# Mutating a minibinder against a Mesorhizobium GGDEF protein

The target is a GGDEF domain-containing protein from an unclassified Mesorhizobium.

Target sequence: MTDDRVSLSTPSYDSPHSIRHSKFKAKRGLTGLGNRRYFDEYLAAEWKRAVRTQSPLSLLMIDADHFKRYNETHGHMAGDEVLKQVAGVIQSTCNRSTDLAARYGGEEFVVVMVDASLAQSGTVAERLVQSVRELSIPHGSERVTISVGVATTVPNETHTPHDLINAADLALFRAKSEGRDRVVYQE

Starting binder: SRRERILRLIDAFIAHSRDQRDDFEDQLEEQGITGEEGREIFGAYAEHARKQAKLFLDFLRAQL

The predicted pose of the binder on its target:
Amino acid sequence: MTDDRVSLSTPSYDSPHSIRHSKFKAKRGLTGLGNRRYFDEYLAAEWKRAVRTQSPLSLLMIDADHFKRYNETHGHMAGDEVLKQVAGVIQSTCNRSTDLAARYGGEEFVVVMVDASLAQSGTVAERLVQSVRELSIPHGSERVTISVGVATTVPNETHTPHDLINAADLALFRAKSEGRDRVVYQE
Amino acid sequence: SRRERILRLIDAFIAHSRDQRDDFEDQLEEQGITGEEGREIFGAYAEHARKQAKLFLDFLRAQL
Repeated sequence: MTDDRVSLSTPSYDSPHSIRHSKFKAKRGLTGLGNRRYFDEYLAAEWKRAVRTQSPLSLLMIDADHFKRYNETHGHMAGDEVLKQVAGVIQSTCNRSTDLAARYGGEEFVVVMVDASLAQSGTVAERLVQSVRELSIPHGSERVTISVGVATTVPNETHTPHDLINAADLALFRAKSEGRDRVVYQE
Repeated sequence: SRRERILRLIDAFIAHSRDQRDDFEDQLEEQGITGEEGREIFGAYAEHARKQAKLFLDFLRAQL
């Protein structure tokens, strides 16, 4: 079997050694999700497409609440288990073939929802928050929770993918400042 | 081109703004400011940071 180094599905150039041809291997890290580089490439490609088609593009920026304190209390092995369980919730909830979930940072995750309205992405975000609560993982007198920032846009030529990331990130920042364990939408 | 340089400035500013927010959150933690007081201070900072970033980004985009 010849290795198909040219793939029509790659978001950048047809790289002979594209990590996208190894999606299963890339997803076999701690959480099983894509990495930040894969996310950046996917978002850039889908942004370009959405500008052309004038279709909506949604981003969910997700952060595990008080995760640094969780690790300090329970150790890094327990923290890694939390991240794996949160990733599992994300994978099972964001299951459209065009959804992409990735680990964005140490305790941060991101989901791209292509051709998704604010209502659709908001429903997914609320389900994520609720599903993580239902894991019922103890954290002090409370439980492990997540906070989610949601942004949706129809991309245009005066903005970049980083504008959408920033919008979702600012919404996430507001979710944390309003008490965590919730969804906040970009204004 | 000039347009491309402005877009890169926009991207750089967005990254800078995120770094500043992260630094402030770290400062609150280092000072032990938590609970309701922490939420109030963090919230006020968040609102201020959002408004200032929007104003400057609007200015930069007007240069396109």

All structures and changes in binding described here come from prediction, not experiment.

## Variant 1

What happens when the starting binder takes E29Y in helix 1 and A46T in helix 2?

Result: Predicted affinity falls, and the starting binder remains the current lead. Neither design can be placed reliably on the target, so contacts offer no explanation.

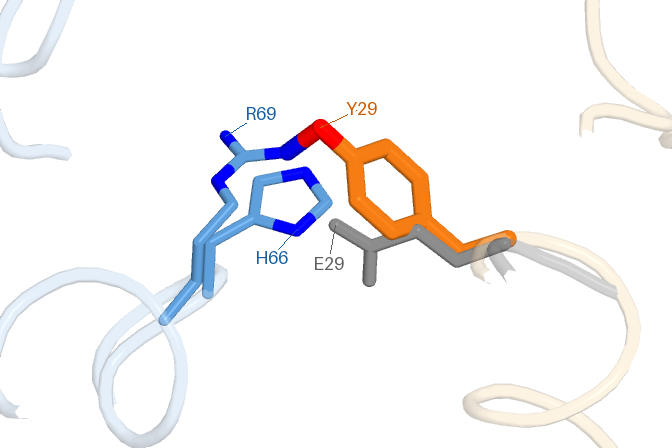
E29Y near target His66 and Arg69, with the old binder laid onto the new pose (old side chain gray, new orange, target residues blue). Dashes in these pictures mark polar contacts in a single prediction; some don't hold up in repeat predictions, and the text doesn't count them.

## Variant 2

How do I10M and E25M, both in helix 1, affect binding?

Result: The pair is predicted to be advantageous and is kept. The binder now has a credible pose, with Met10 against target His162 and Met25 against target Phe173, Lys176 and Ser177. Flexible, nonpolar methionine plausibly suits these ring-bearing surfaces, though neither mutation can be credited alone.

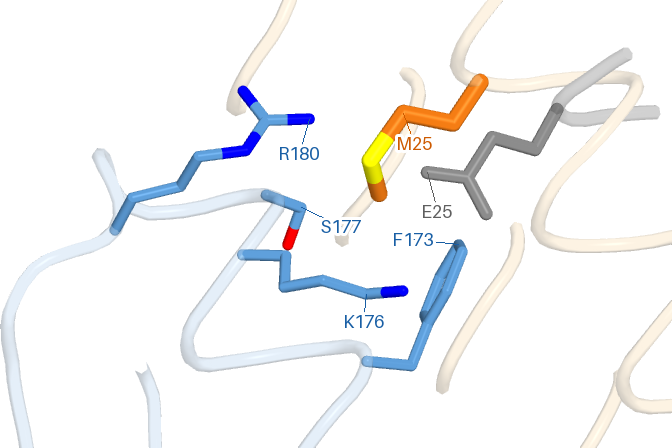
E25M with target Phe173, Lys176, Ser177 and Arg180.

## Variant 3

What does lengthening an acidic side chain in helix 1, D11E, do?

Result: Predicted affinity falls, so Asp11 stays. Binder Asp11 hydrogen-bonds to target His162, whereas Glu11 forms a salt bridge with target Arg36 and approaches target Asp40. The new bridge apparently cannot repay a lost hydrogen bond and a neighboring negative charge.

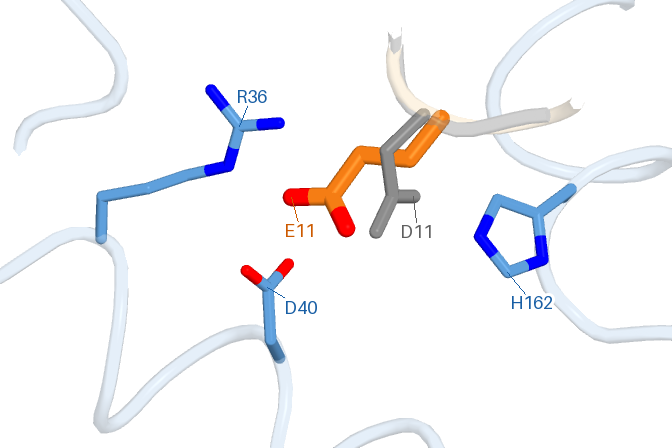
D11E with target Arg36, Asp40 and His162.

## Variant 4

How does the current lead respond to F42Y and E47T in helix 2?

Result: Predicted affinity falls sharply, and both are discarded. Beforehand, binder Phe42 touches target Ser177, and binder Glu47 lies near the similarly charged target Glu187. The variant has no dependable pose, leaving the cause unclear.

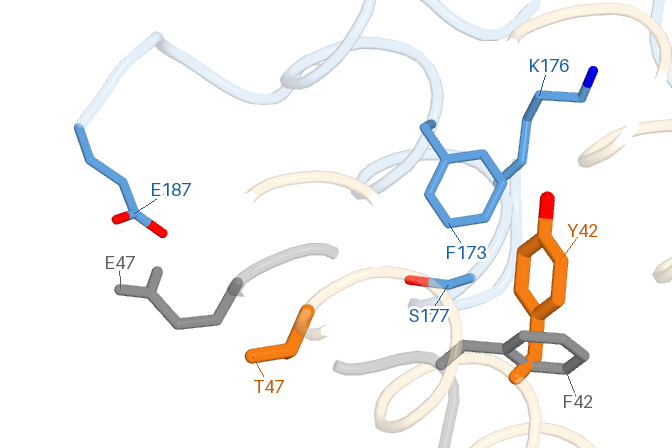
F42Y and E47T with target Phe173, Lys176, Ser177 and Glu187.

## Variant 5

What about F42L on its own?

Result: Predicted affinity rises, and Leu42 joins the current lead. Like phenylalanine, it rests against target Ser177, so a smaller nonpolar side chain may simply fit more comfortably. Elsewhere, binder Arg18 is no longer close to the positive target Arg36, although that proximity later returns.

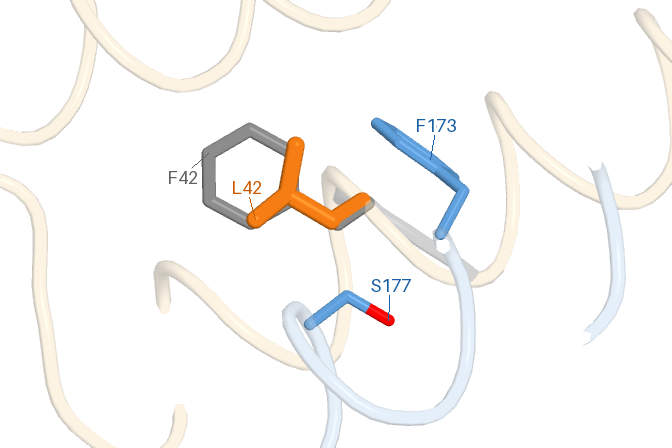
F42L with target Phe173 and Ser177.

## Variant 6

What follows from combining R39K and A46Y in helix 2?

Result: The combination is predicted to be advantageous and is carried forward. Binder Lys39 touches target Glu178, just as arginine does. Binder Tyr46 retains alanine's contacts with target Phe173 and Arg174, and also reaches target Leu170 and Glu187, hydrogen-bonding to the latter. That broader coverage could explain the gain, but the two mutations are not separated.

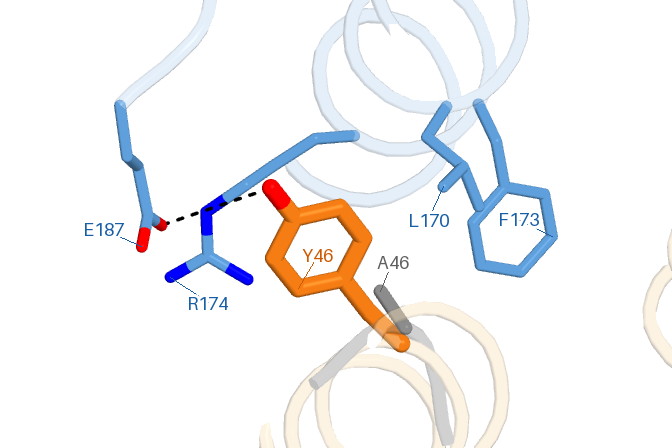
A46Y with target Leu170, Phe173, Arg174 and Glu187.

## Variant 7

How do D11T in helix 1 and Y46I in helix 2 fare together?

Result: Predicted affinity falls, and the current lead stands. Binder Thr11 preserves the hydrogen bond to target His162. Binder Ile46 still meets target Phe173 and Arg174, but loses Leu170 and Glu187, hydrogen bond included. Isoleucine's shorter reach is a likely contributor.

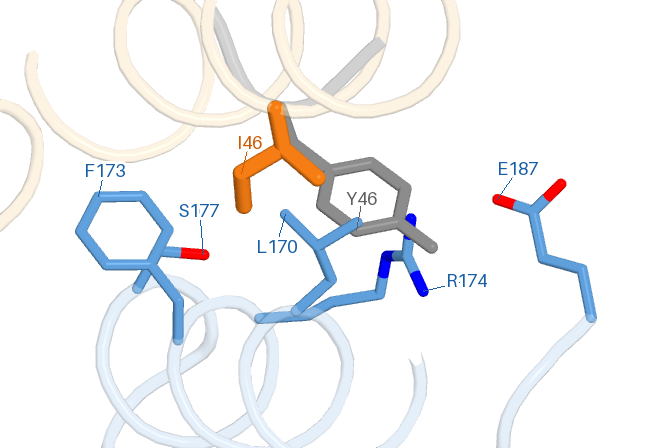
Y46I with target Leu170, Phe173, Arg174, Ser177 and Glu187.

## Variant 8

What is the effect of E40R, a charge reversal in helix 2?

Result: It is predicted to be tolerated, with essentially no change, and is not adopted. Neither side chain makes lasting contact with the target. Elsewhere, binder Arg21 loses its salt bridge to target Asp169, while binder Glu47 is no longer near target Glu187. Losing an attraction and a repulsion may roughly balance out.

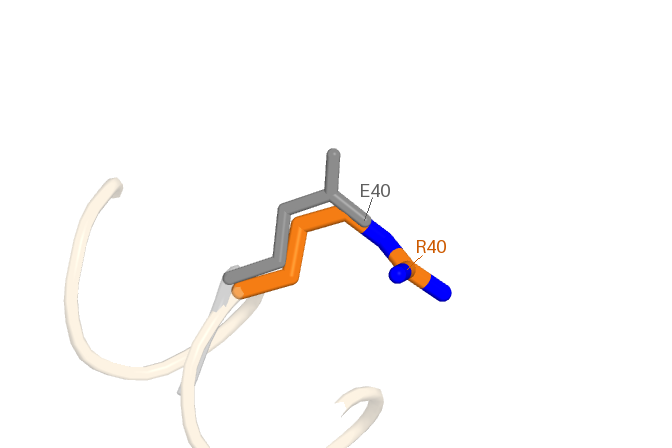
E40R, with no target residue near enough to draw.

## Variant 9

What do I14L in helix 1 and A53N in helix 2 do as a pair?

Result: Predicted affinity rises, making this variant the current lead. Binder Ile14 touches only target His162, while Leu14 also reaches Ile165 and Asn166. Binder Ala53 merely grazes target Asn166, while Asn53 lies against it and forms a hydrogen bond. Better nonpolar fit, amide-to-amide pairing or both may be responsible.

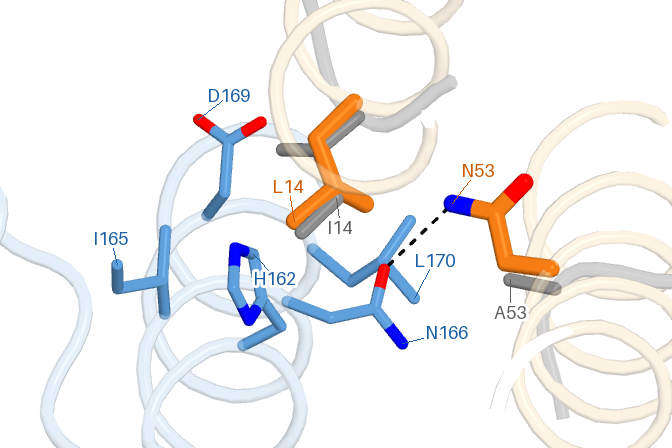
I14L and A53N with target His162, Ile165, Asn166, Asp169 and Leu170.

## Variant 10

How does R61I, near the end of helix 2, affect binding?

Result: It is predicted to be severely damaging, so Arg61 stays. The arginine lies against target His159 and forms a salt bridge with target Asp163, whereas the short, uncharged isoleucine holds no steady contact. Binder Leu7 also loses target Thr160, and binder Tyr46 loses target Glu187, suggesting that Arg61 helps seat the whole binder.

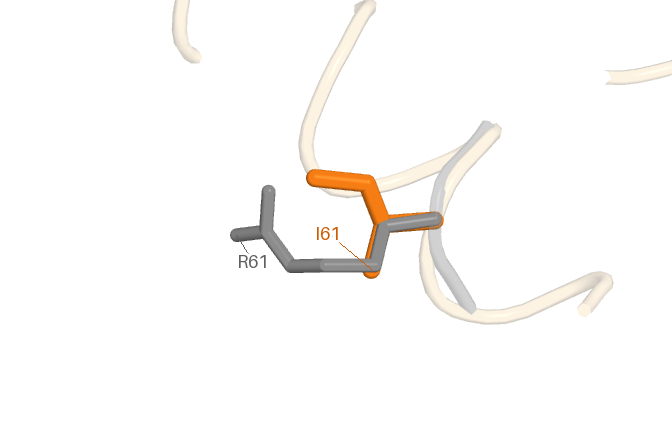
R61I, with the old binder laid onto the new pose and no target residue near enough to draw.

## Variant 11

What happens when helix 1 takes R18N and R21L?

Result: Predicted affinity falls steeply, and both arginines are retained. In the current lead, Arg18 forms salt bridges with target Glu108 and Asp169 and touches target Tyr104, despite lying near target Arg36. Binder Arg21 also pairs with Asp169 and contacts target Leu170 and Phe173. The variant cannot be placed with confidence, possibly because neutral side chains leave the acidic patch without partners.

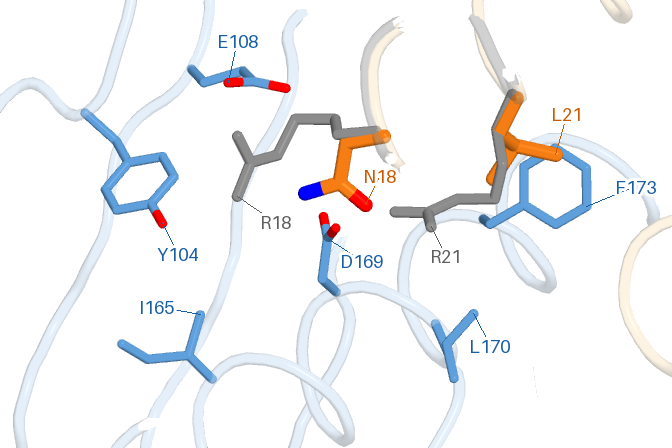
R18N and R21L, with the variant laid onto the earlier pose beside target Tyr104, Glu108, Asp169, Leu170 and Phe173.

## Variant 12

How does the binder fare with L14T in helix 1 and Y45M in helix 2?

Result: The pair is predicted to be highly damaging and is dropped. Binder Thr14 keeps target Asn166 but loses His162 and Ile165, while binder Met45 touches target Phe173 as tyrosine does. Binder Leu7 also loses its packing and backbone hydrogen bond with His162, and binder Arg21 leaves target Leu170. Threonine may be too small and polar here, though Y45M could share the blame.

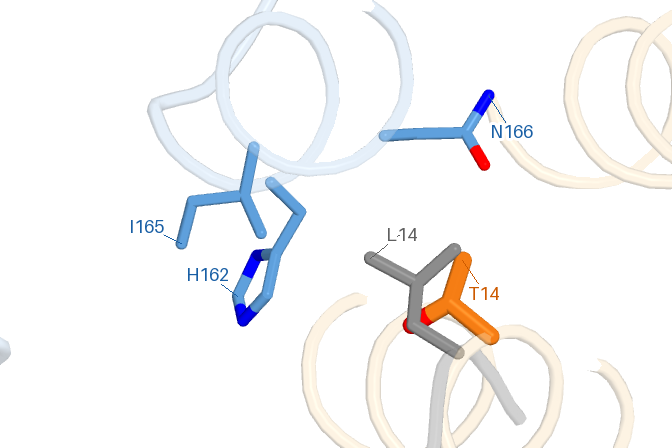
L14T with target His162, Ile165 and Asn166.

## Variant 13

What comes of pairing D11H with Y46R?

Result: Predicted affinity falls, leaving the current lead unchanged. Binder His11 maintains the hydrogen bond to target His162 and packs against it and target Asp40. Binder Arg46 retains target Phe173 and Arg174, trades packing on Leu170 for a hydrogen bond to its backbone, and loses Glu187. Repulsion may contribute, since Arg46 sits beside target Arg174 and binder Arg21 now approaches target Lys176.

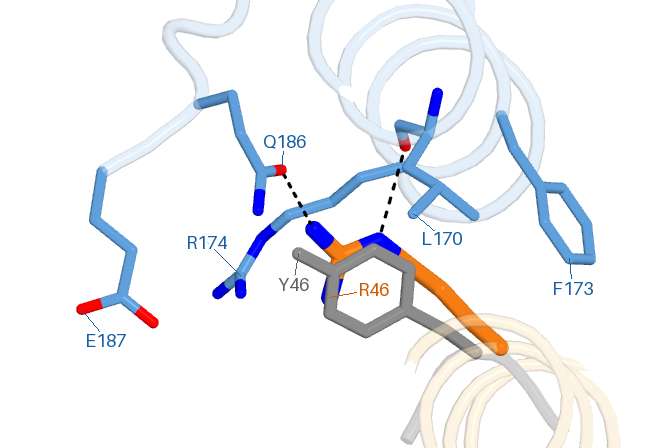
Y46R with target Leu170, Phe173, Arg174, Gln186 and Glu187.

## Variant 14

What is the effect of M10R together with Y46A?

Result: There is a large fall in predicted affinity, and neither is kept. Binder Arg10 still touches target His162 and adds a hydrogen bond, but of tyrosine's partners, binder Ala46 retains only target Phe173. The pose shifts, separating binder Leu7 from target Thr160 and His162 and bringing binder Asp22 near target Asp63. Removing the ring may unseat the binder, although Arg10 could also play a part.

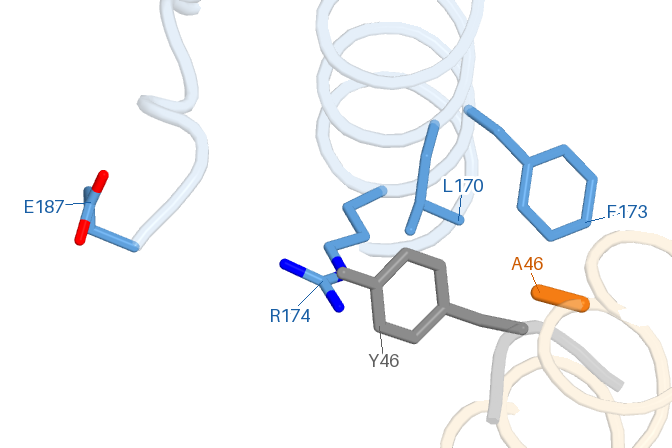
Y46A with target Leu170, Phe173, Arg174 and Glu187.

## Variant 15

How does the current lead respond to L14E and L42F?

Result: They are predicted to be strongly damaging and are rejected. Binder Glu14 abandons target His162, Ile165 and Asn166 for a salt bridge with Arg36, and binder Phe42 meets target Phe173 instead of Ser177. In the shifted pose, binder Leu7 loses its contacts, and binder Asp19 and Asp22 approach the negative target Glu107. A charge probably suits leucine's site poorly, and L42F also undoes an earlier gain.

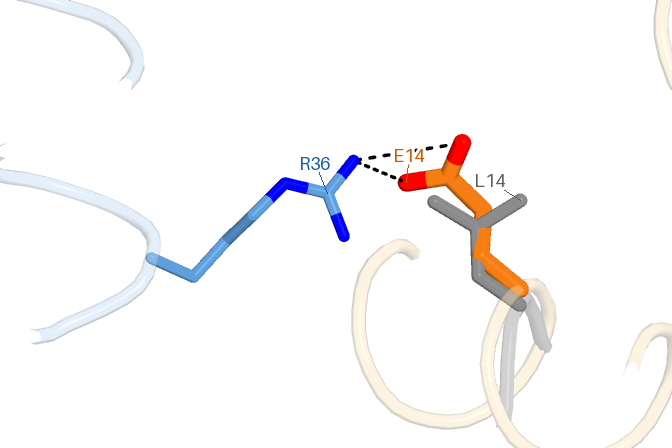
L14E with target Arg36, the old binder laid onto the new pose.

## Variant 16

What do R21H in helix 1 and R50W in helix 2 do together?

Result: Predicted affinity falls sharply, and the current lead stands. Binder His21 keeps target Leu170 and Phe173 but loses the salt bridge to Asp169. Binder Trp50 retains Leu170 and adds target Ala167 and Gln186. Meanwhile, binder Tyr46 exchanges target Glu187 for a hydrogen bond to Gln186, and binder Asp58 nears target Asp163. Poorer charge matching may outweigh the extra packing.

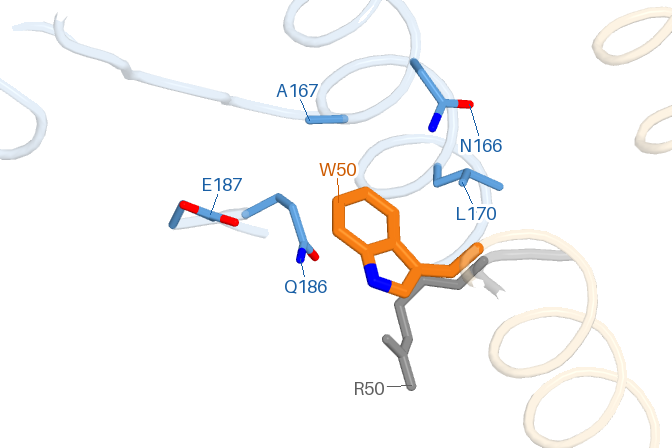
R50W with target Asn166, Ala167, Leu170, Gln186 and Glu187.

## What this target wants from a binder

The best design overall is variant 9, which carries I10M, I14L, E25M, R39K, F42L, A46Y and A53N. Its predicted affinity is far above that of the starting binder, and its interface is modelled with confidence.

Final binder: SRRERILRLMDAFLAHSRDQRDDFMDQLEEQGITGEEGKEILGAYYEHARKQNKLFLDFLRAQL

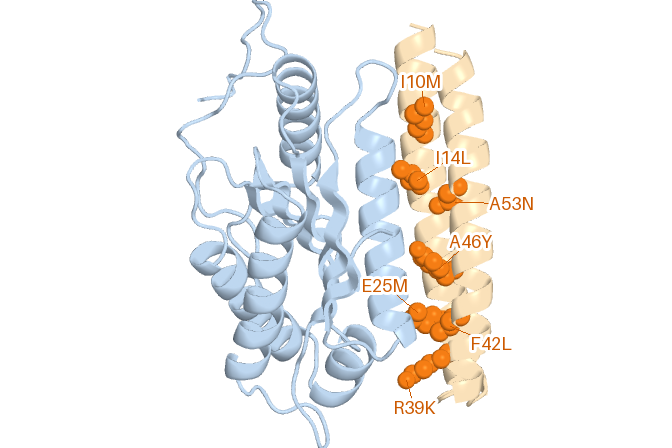
The final complex, with the target pale blue, the binder pale orange and side chains that differ from the start as orange spheres.

The predictions favor two binder helices covering the target's helical surface from His162 to Ser177. Around target His162, they favor nonpolar side chains at binder positions 7, 10 and 14, plus a short hydrogen-bonding one at 11. Binder Asn53 gives target Asn166 a polar partner. From target Leu170 to Ser177, they favor methionine at binder position 25, leucine over phenylalanine at 42, and a broad tyrosine ring at 46.

They also favor positive side chains facing the target's acids: binder Arg61 at Asp163, Arg18 at Glu108 and Asp169, and Arg21 at Asp169.

The changes to avoid, by prediction, are removing those arginines, lengthening Asp11 to glutamate, making position 14 polar or charged, and making position 46 smaller or positive. Single mutations support the preferences at binder positions 11, 42 and 61, while the rest are inferred from paired mutations and modelled contacts.